The target is an anti-anti-sigma factor from Amycolatopsis.

Target sequence: MSTPFTTSLGEAPDGGRVLTLTGEIDLTNVEELRTALDLATRDVRPVTVDLTRVEYLDSSGLTSLFAYTDDHELRIVASSLLARVLNVSGLTQVADVTIVD

Starting antibody Fv, numbered sequentially along each chain: VH: DVQLQESGPSLVKPSQTLSLTCSVTGDSNTNKKRSWIRKFPGNRLEYMGYVIAFDYTEYNPSLKSRISITRDTSKNQYYLDLNSVTTEDTATYYCANGPLEYWGQGTLVTVSA VL: DIVLTQSPATLSVTPGNSVSLSCRASQSVYAKFHWYQQKSHESPRLLIKFINELESGIPSRFSGSGSGTDFTLSINSVETEDFGMYFCQQHDGFTRTFGGGTKLEIK

Predicted starting complex, target first:
């Protein structure tokens, strides 16, 4: 049984896309994350990945986010809970990461 | 500017392992995707695979049983190992960044008895 | 795997004329489709990314278009430095694949 998490793809007011992730991301569910990222990045519009409802993100989740920073414009919005792991991984060096309360 | 440079032998015997090094300068972030591509005689290009953060790899399914891509983050280098080569593996091998925007100059590897 | 078939295999053109190079995919490709140029004794060079976005430093005589399974690279008023190989590439599937190439040569 995989760790529960949900994804939702919506539209931002500026015409970009918002991929909202909720729950915990680990090796048992990371393929669902990759599928969601594939769908979100299917066109050239900017994509915001909203991690503010993500409680846990392991190396498999980080790797998936890294994989989509090279050939697509990503913004990442996260809670302070994830700030250290995003910074230490080096993701802040390759994506526009914003930490919110 | 990012620069990539392939190095390794130009001649490998059949059944041996082909081993190449890519040295990266101008980008110290070793967690970025780092790729290998080869070009066969006759101009066919084949994406071989990549290594990325946490040593995660993805390989072309046609090579999956024979290929290994590894990295040494302290040297800002990454490596290609291709096992059990045949003459069909004769090609020019390139290293490149994730978006395939920056390519090395390429190195011809001939597999011959 | 998504197979990319380029046509024609060779295209002979007099400088100053315009050309179109075709790439057909075995199944639908969305935005992750790119064009590369490779001149003799050089490494491949990214020309156009995401179907129609010109890479920095590439002349505006190059343009890309298409959707679904049919994609086109256009060169308006070919110049002598444009001769060489052209490859399409996609990564909308899990494996990146390249077309077989079109050789652009002087007529």
């Amino acid at each position: 049984m995989s760790t529960p998490f949900t994804t939702s793809l919506g539209e931002a007011p500026d015409g970009g896309r918002v991929l909202t992730l909720t729950g915990e991301i680990d090796l048992t569910n990371v393929e669902e994350l990759r599928t969601a990222l594939d769908l979100a990045t299917r066109d050239v519009r900017p994509v915001t990945v909203d991690l503010t409802r993500v409680e846990y993100l392991d190396s498999s989740g980080l790797t998936s986010l890294f994989a989509y920073t090279d050939d697509h414009e990503l913004r990442i919005v996260a809670s302070s809970l994830l700030a250290r792991v995003l910074n230490v991984s080096g993701l802040t060096q390759v994506a526009d990461v914003t930490i919110v309360d | 500017d990012v620069q990539l440079q392939e190095s390794g032998p130009s001649l490998v015997k059949p059944s041996q392992t082909l081993s190449l090094t890519c040295s990266v300068t101008g980008d110290s972030n070793t967690n970025k995707k780092r790729s290998w591509i080869r070009k066969f005689p006759g101009n066919r290009l084949e994406y071989m695979g990549y290594v990325i953060a946490f040593d995660y790899t993805e390989y072309n399914p046609s090579l999956k049983s024979r290929i290994s891509i590894t990295r040494d983050t302290s040297k800002n280098q990454y490596y290609l190992d291709l096992n059990s080569v045949t003459t069909e593996d004769t090609a020019t091998y390139y290293c490149a960044n994730g978006p395939l925007e920056y390519w090395g100059q390429g190195t011809l590897v001939t597999v011959s008895a | 795997d998504i197979v990319l078939t380029q046509s024609p295999a060779t295209l002979s053109v007099t400088p100053g004329n315009s050309v179109s190079l075709s790439c057909r995919a075995s199944q639908s490709v969305y935005a992750k489709f790119h064009w590369y140029q490779q001149k003799s004794h050089e490494s491949p060079r990214l020309l156009i990314k995401f179907i129609n976005e010109l890479e920095s430093g590439i002349p505006s005589r190059f343009s890309g278009s298409g959707s679904g399974t049919d994609f086109t690279l256009s060169i308006n008023s070919v110049e002598t430095e444009d001769f060489g190989m052209y490859f399409c590439q996609q990564h909308d599937g899990f494996t990146r694949t390249f077309g077989g190439g079109t050789k652009l040569e002087i007529k």

All structures and outcomes here are computed predictions about the interface, not measurements.

## Variant 1: heavy 99 and light 53

The swaps are heavy Pro99Arg, where the CDR-H3 proline rests on target Asp70, and light Glu53Ile, where the CDR-L2 glutamate grazes target Val44. In this binder, the pair is predicted to leave binding about the same, so the starting design remains the parent. Arg99 keeps the packing and hydrogen-bonds to the target backbone at Thr69 and Asp70, while Ile53 finds no steady partner. The added bonds bring no net gain.

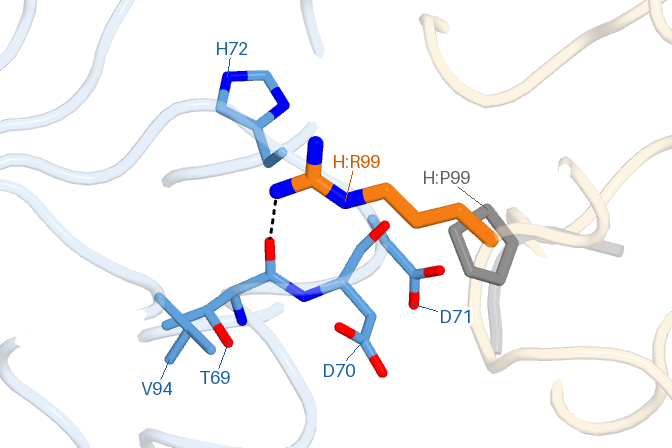
Heavy Pro99Arg near target Asp70 and Asp71, with the old side chain gray, the new one orange and target residues blue. Here and below, any dashes link polar atoms that lie close in one sampled model; the discussion ignores those that don't recur across predictions.

## Variant 2: heavy 53 and 99

Heavy Ala53Gln, at a CDR-H2 position against target Phe66, accompanies heavy Pro99Arg over target Asp70. Compared with the parent, the pair is predicted to preserve affinity, and it is not kept. Both retain their packing and add hydrogen bonds to the target backbone, Gln53 at Ser89 and Arg99 at Asp70. Such exposed bonds may only replace bonds to water.

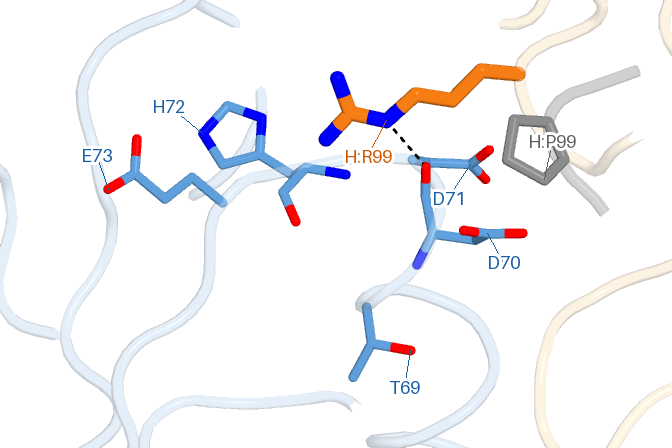
Heavy Pro99Arg beside the target stretch from Thr69 to Glu73.

## Variant 3: heavy 29

Heavy Asn29Asp changes a CDR-H1 residue that hydrogen-bonds to target Gln93. This variant is predicted to bind more weakly than the parent. Asp29 loses the bond and only brushes target Val94. Aspartate has asparagine's shape but lacks its donor group, which suggests that this spot prefers a neutral amide.

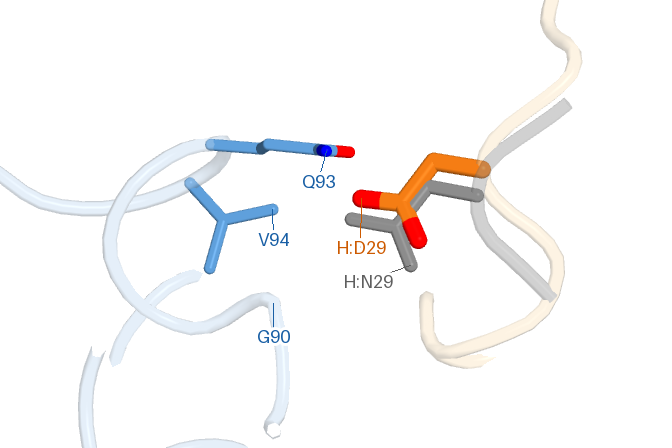
Heavy Asn29Asp with target Gly90, Gln93 and Val94.

## Variant 4: heavy 53

Heavy Ala53Glu replaces the methyl group lying against target Phe66. On the prediction, I'd call it a loser for binding. Glu53 still packs there but lacks the bond to target Ser89 that glutamine makes. Since glutamine is tolerated alongside Pro99Arg, the likelier problem is an unpaired charge beside a hydrophobic ring, rather than size.

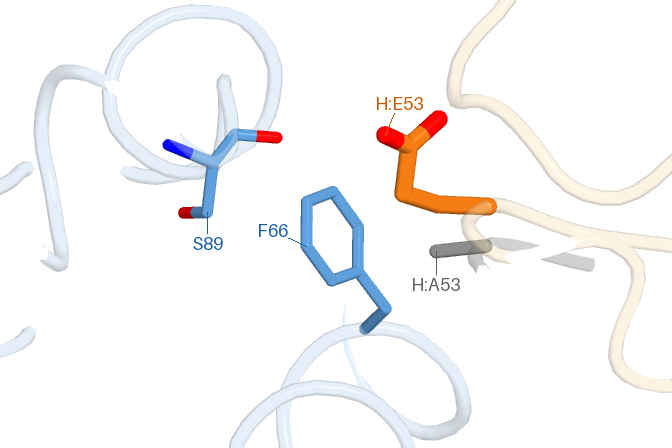
Heavy Ala53Glu with target Phe66 and Ser89.

## Variant 5: heavy 33 and 53

Heavy Lys33His replaces a CDR-H1 lysine bonded to the backbone of target Ala67, and heavy Ala53Phe enlarges the side chain against target Phe66. For modelled binding, the pair is severely detrimental. No reliable complex emerges, leaving no contacts to interpret. Histidine may fall short of the backbone, or phenylalanine may crowd the helix, but the two cannot be separated.

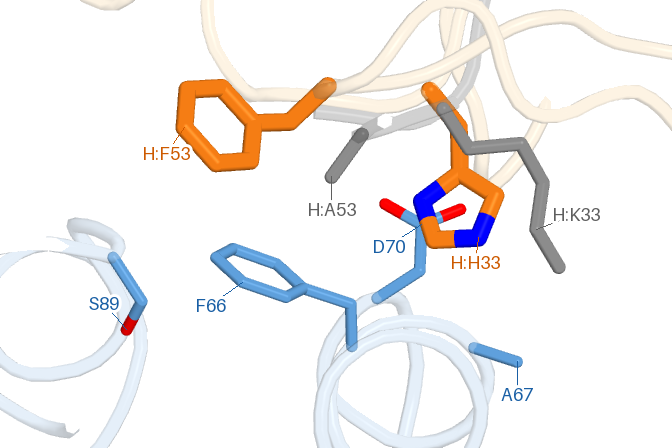
Heavy Lys33His and Ala53Phe with target Phe66, Ala67, Asp70 and Ser89.

## Variant 6: heavy 50

Heavy Tyr50Trp changes a CDR-H2 residue that just skims target Arg34 and Ala67. The computed call is favorable, and this variant becomes the parent. Trp50 packs on target Thr63, Phe66 and Ala67, and the pose shifts. Heavy Lys33 gains a bond to the target's Phe66 backbone and heavy Ile52 reaches target Val94, while heavy Phe54 leaves target Leu62. The broader indole probably covers this largely nonpolar helix face better than tyrosine does.

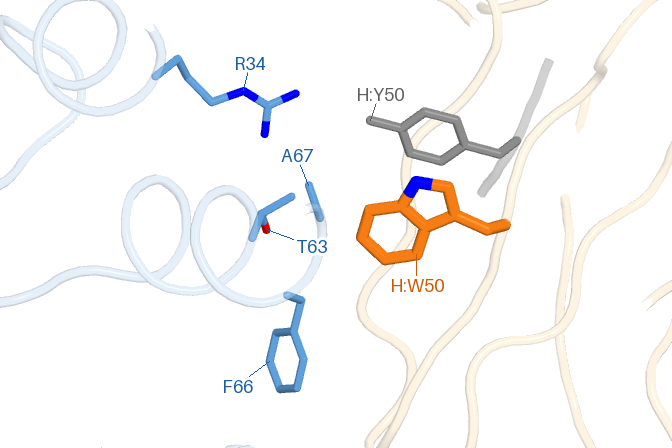
Heavy Tyr50Trp with target Arg34, Thr63, Phe66 and Ala67.

## Variant 7: light 93

Light Gly93Tyr adds a ring in CDR-L3, where glycine has only slight contact with target Asp38. In this binder, the swap is predicted to reduce binding. Tyr93 merely grazes target Asp38 and Arg42, so the loop may be giving up glycine's backbone freedom for little packing in return.

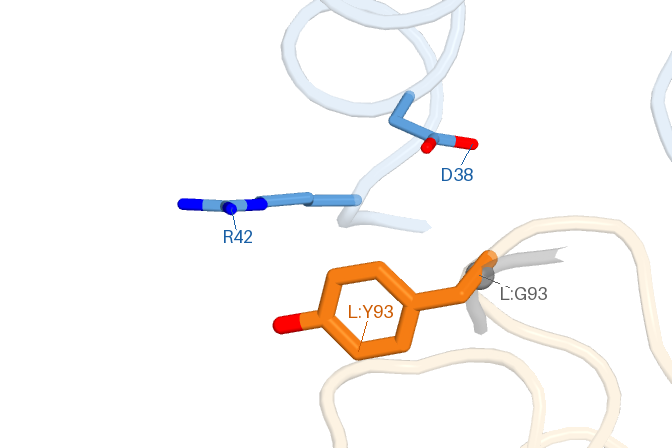
Light Gly93Tyr with target Asp38 and Arg42.

## Variant 8: light 96

Light Arg96Ser shortens a CDR-L3 residue that pairs with target Asp71 in the starting design but has no steady contact in the parent. The swap is expected to lower affinity. Ser96 has no partner either. Polar bonds form elsewhere, but heavy Lys33 and Trp50 lose target Phe66, and heavy Ile52 loses target Val94. Arginine may support the pose indirectly, perhaps through its charge near the acidic target loop.

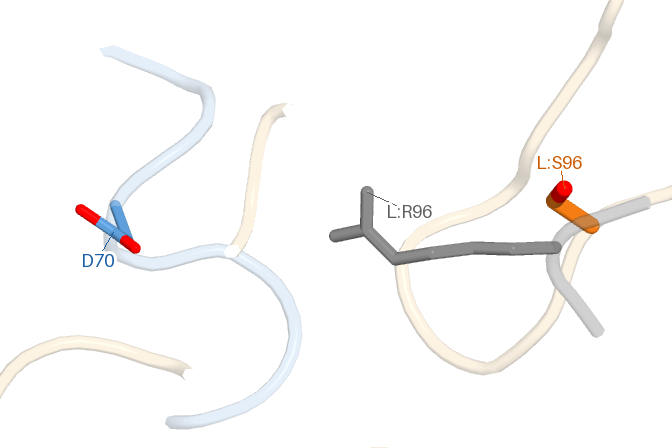
Light Arg96Ser with target Asp70.

## Variant 9: heavy 98

Heavy Gly98Trp replaces a CDR-H3 glycine at the edge of contact with target Asp70. The variant is expected to show weaker binding than the parent. Trp98 packs on target Asp70 and Asp71, while heavy Ala53 loses target Gly90. A large nonpolar ring probably suits these carboxylates poorly, shielding them from water without balancing their charge.

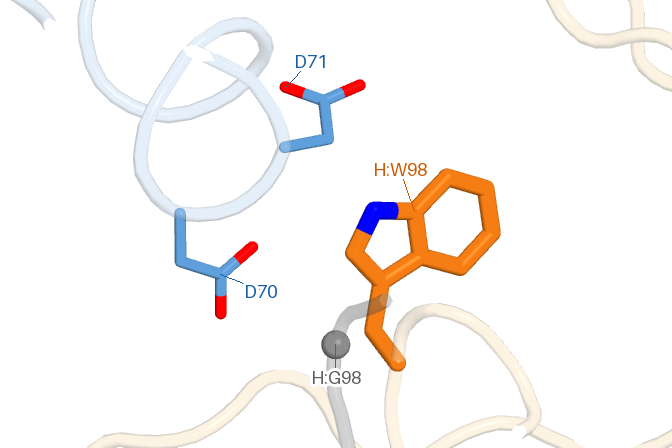
Heavy Gly98Trp with target Asp70 and Asp71.

## Variant 10: light 30

Light Tyr30Arg changes the CDR-L1 ring that lies against target Arg42. Going by the prediction, I'd call it a loser for binding by a wide margin. The complex no longer settles into a trustworthy pose. A plausible cause is that a good packing surface for the target's arginine becomes a repelling positive charge.

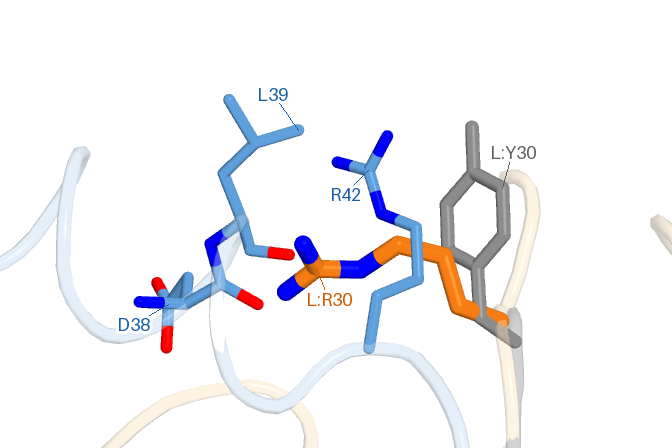
Light Tyr30Arg, laid onto the parent's pose, with target Asp38, Leu39 and Arg42.

## Variant 11: heavy 99

Heavy Pro99Gly removes the ring resting on target Asp70. For predicted binding, this is strongly detrimental. Gly99 hardly reaches that residue. With arginine tolerated here in earlier pairs, proline itself seems dispensable; glycine probably costs so much because it both removes the side chain and loosens the loop.

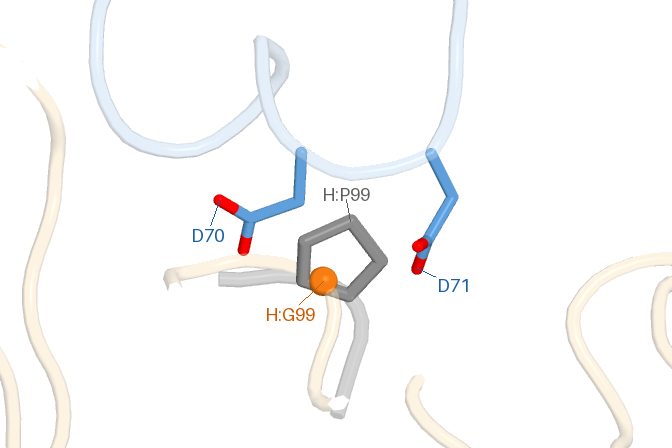
Heavy Pro99Gly with target Asp70 and Asp71.

## Variant 12: heavy 31 and 98

Heavy Asn31Ser shortens a CDR-H1 residue that now packs on and hydrogen-bonds to target Gln93, and heavy Gly98Gln adds a side chain beside target Asp70. The computed call is neutral, and the parent stays. Ser31 keeps the packing without the bond. Gln98 packs on Asp70 as heavy Pro99 lets go of it, and heavy Ala53 loses target Phe66 and Gly90. Gains and losses may simply cancel.

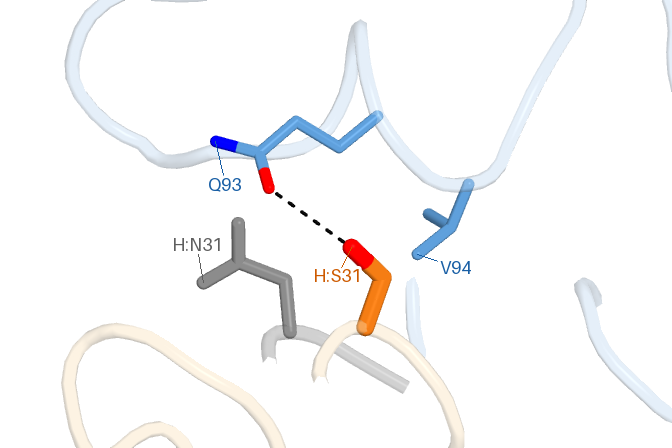
Heavy Asn31Ser with target Gln93 and Val94.

## Variant 13: heavy 58 and 98

Heavy Glu58Asn replaces the CDR-H2 salt-bridge partner of target Arg34, and heavy Gly98Lys changes the glycine skimming target Asp70. In this binder, the pair is predicted to weaken binding. Neither new residue holds a steady contact, even with aspartates near the lysine. The heavy chain also loses the contacts with target Phe66 and Val94 that Arg96Ser disturbs. Either swap could be responsible.

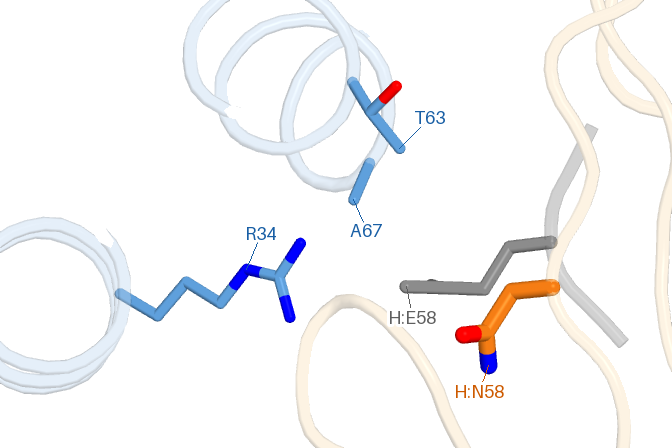
Heavy Glu58Asn with target Arg34, Thr63 and Ala67.

## Variant 14: heavy 99 and light 96

Heavy Pro99Arg returns over target Asp70, together with light Arg96Glu at a position without steady contact. Compared with the parent, the pair is predicted to reduce affinity sharply. The pose shifts, Arg99 moves onto target Asp71, Glu96 finds no partner, and heavy Trp50 comes off target Phe66. Repulsion between Glu96 and the acidic loop would fit the serine result, though Arg99 is untested alone in this parent.

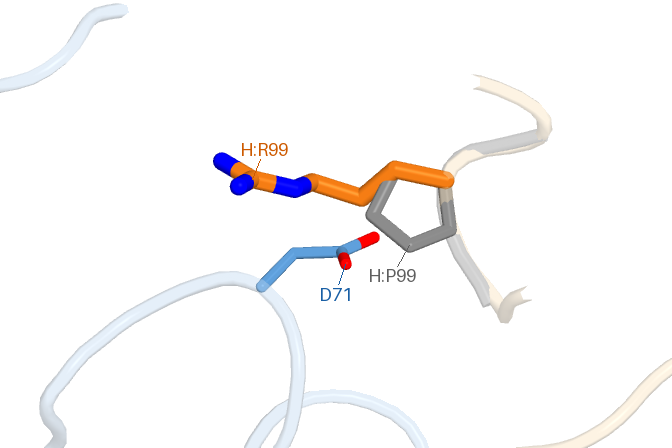
Heavy Pro99Arg with target Asp71, the parent laid onto the new pose.

## Variant 15: light 32

Light Lys32Arg changes a CDR-L1 residue that packs on and hydrogen-bonds to target Thr41. This variant is predicted to bind more strongly, and it becomes the parent. Arg32 bonds to both the side chain and backbone of Thr41 and forms a salt bridge with target Asp38. Across the interface, heavy Phe54 gains a backbone bond to target Ser89. The charge is unchanged, so the likely advantage is guanidinium's ability to engage several acceptors at once.

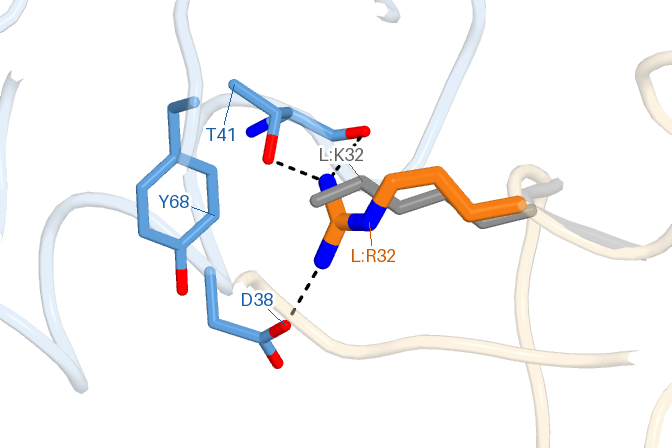
Light Lys32Arg with target Asp38, Thr41 and Tyr68.

## Variant 16: heavy 54 and light 92

Heavy Phe54Arg replaces a CDR-H2 ring packed on target Val88, Ser89, Gly90 and Gln93. Light Asp92Asn changes a CDR-L3 residue whose backbone bonds to target Tyr68. As modelled, I'd call the pair a winner for binding, and both are kept. Arg54 retains the backbone bond to Ser89 and packs on Ser89 and Gly90. Asn92 only brushes target Asp38, whose backbone now bonds to light Arg32. Light Phe94 gains target Ala67, while heavy Glu58 loses its salt bridge and light Tyr30 a hydrogen bond to target Arg42. Both swaps make the binder more positive, which may suit this acidic target, but neither can be credited alone.

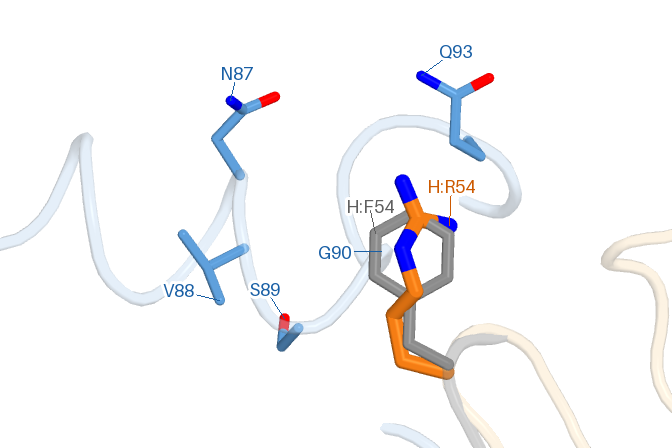
Heavy Phe54Arg beside target Asn87, Val88, Ser89, Gly90 and Gln93.

## What the target wants

The best design carries heavy Tyr50Trp and Phe54Arg with light Lys32Arg and Asp92Asn. It has a confident modelled interface and is predicted to bind far better than the start.

Final sequences: VH: DVQLQESGPSLVKPSQTLSLTCSVTGDSNTNKKRSWIRKFPGNRLEYMGWVIARDYTEYNPSLKSRISITRDTSKNQYYLDLNSVTTEDTATYYCANGPLEYWGQGTLVTVSA VL: DIVLTQSPATLSVTPGNSVSLSCRASQSVYARFHWYQQKSHESPRLLIKFINELESGIPSRFSGSGSGTDFTLSINSVETEDFGMYFCQQHNGFTRTFGGGTKLEIK

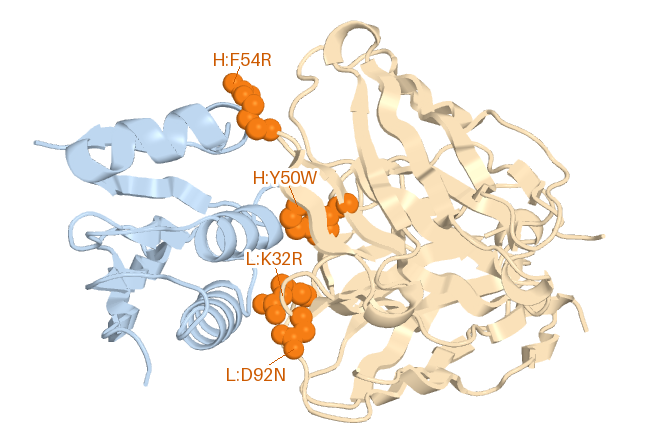
The final complex, with the target pale blue, the binder pale orange and the changed side chains as orange spheres.

The predictions favor nonpolar coverage around target Phe66, supplied by heavy Trp50, Ile52, Ala53 and Tyr56. Nearby, heavy Lys33 donates hydrogen bonds to the target backbone, and heavy Asn29 offers a neutral amide to target Gln93. Heavy 54 bonds to target Ser89 through its backbone and need not be aromatic.

On the light chain, they favor an aromatic at 30 against target Arg42, arginine at 32 for target Asp38 and Thr41, and glycine over tyrosine at 93. The target's Asp70 and Asp71 are best met by a packing side chain at heavy 99 and arginine at light 96, whose salt bridge to Asp71 is present again in the final design.

They disfavor acids at heavy 29 and 53 and probably light 96, arginine at light 30, tryptophan at heavy 98, glycine at heavy 99, and Lys33His combined with Ala53Phe on the heavy chain. Added contacts alone are a poor guide, and several variants with lower predicted affinity also lose part of the heavy chain's hold on target Phe66 and Val94.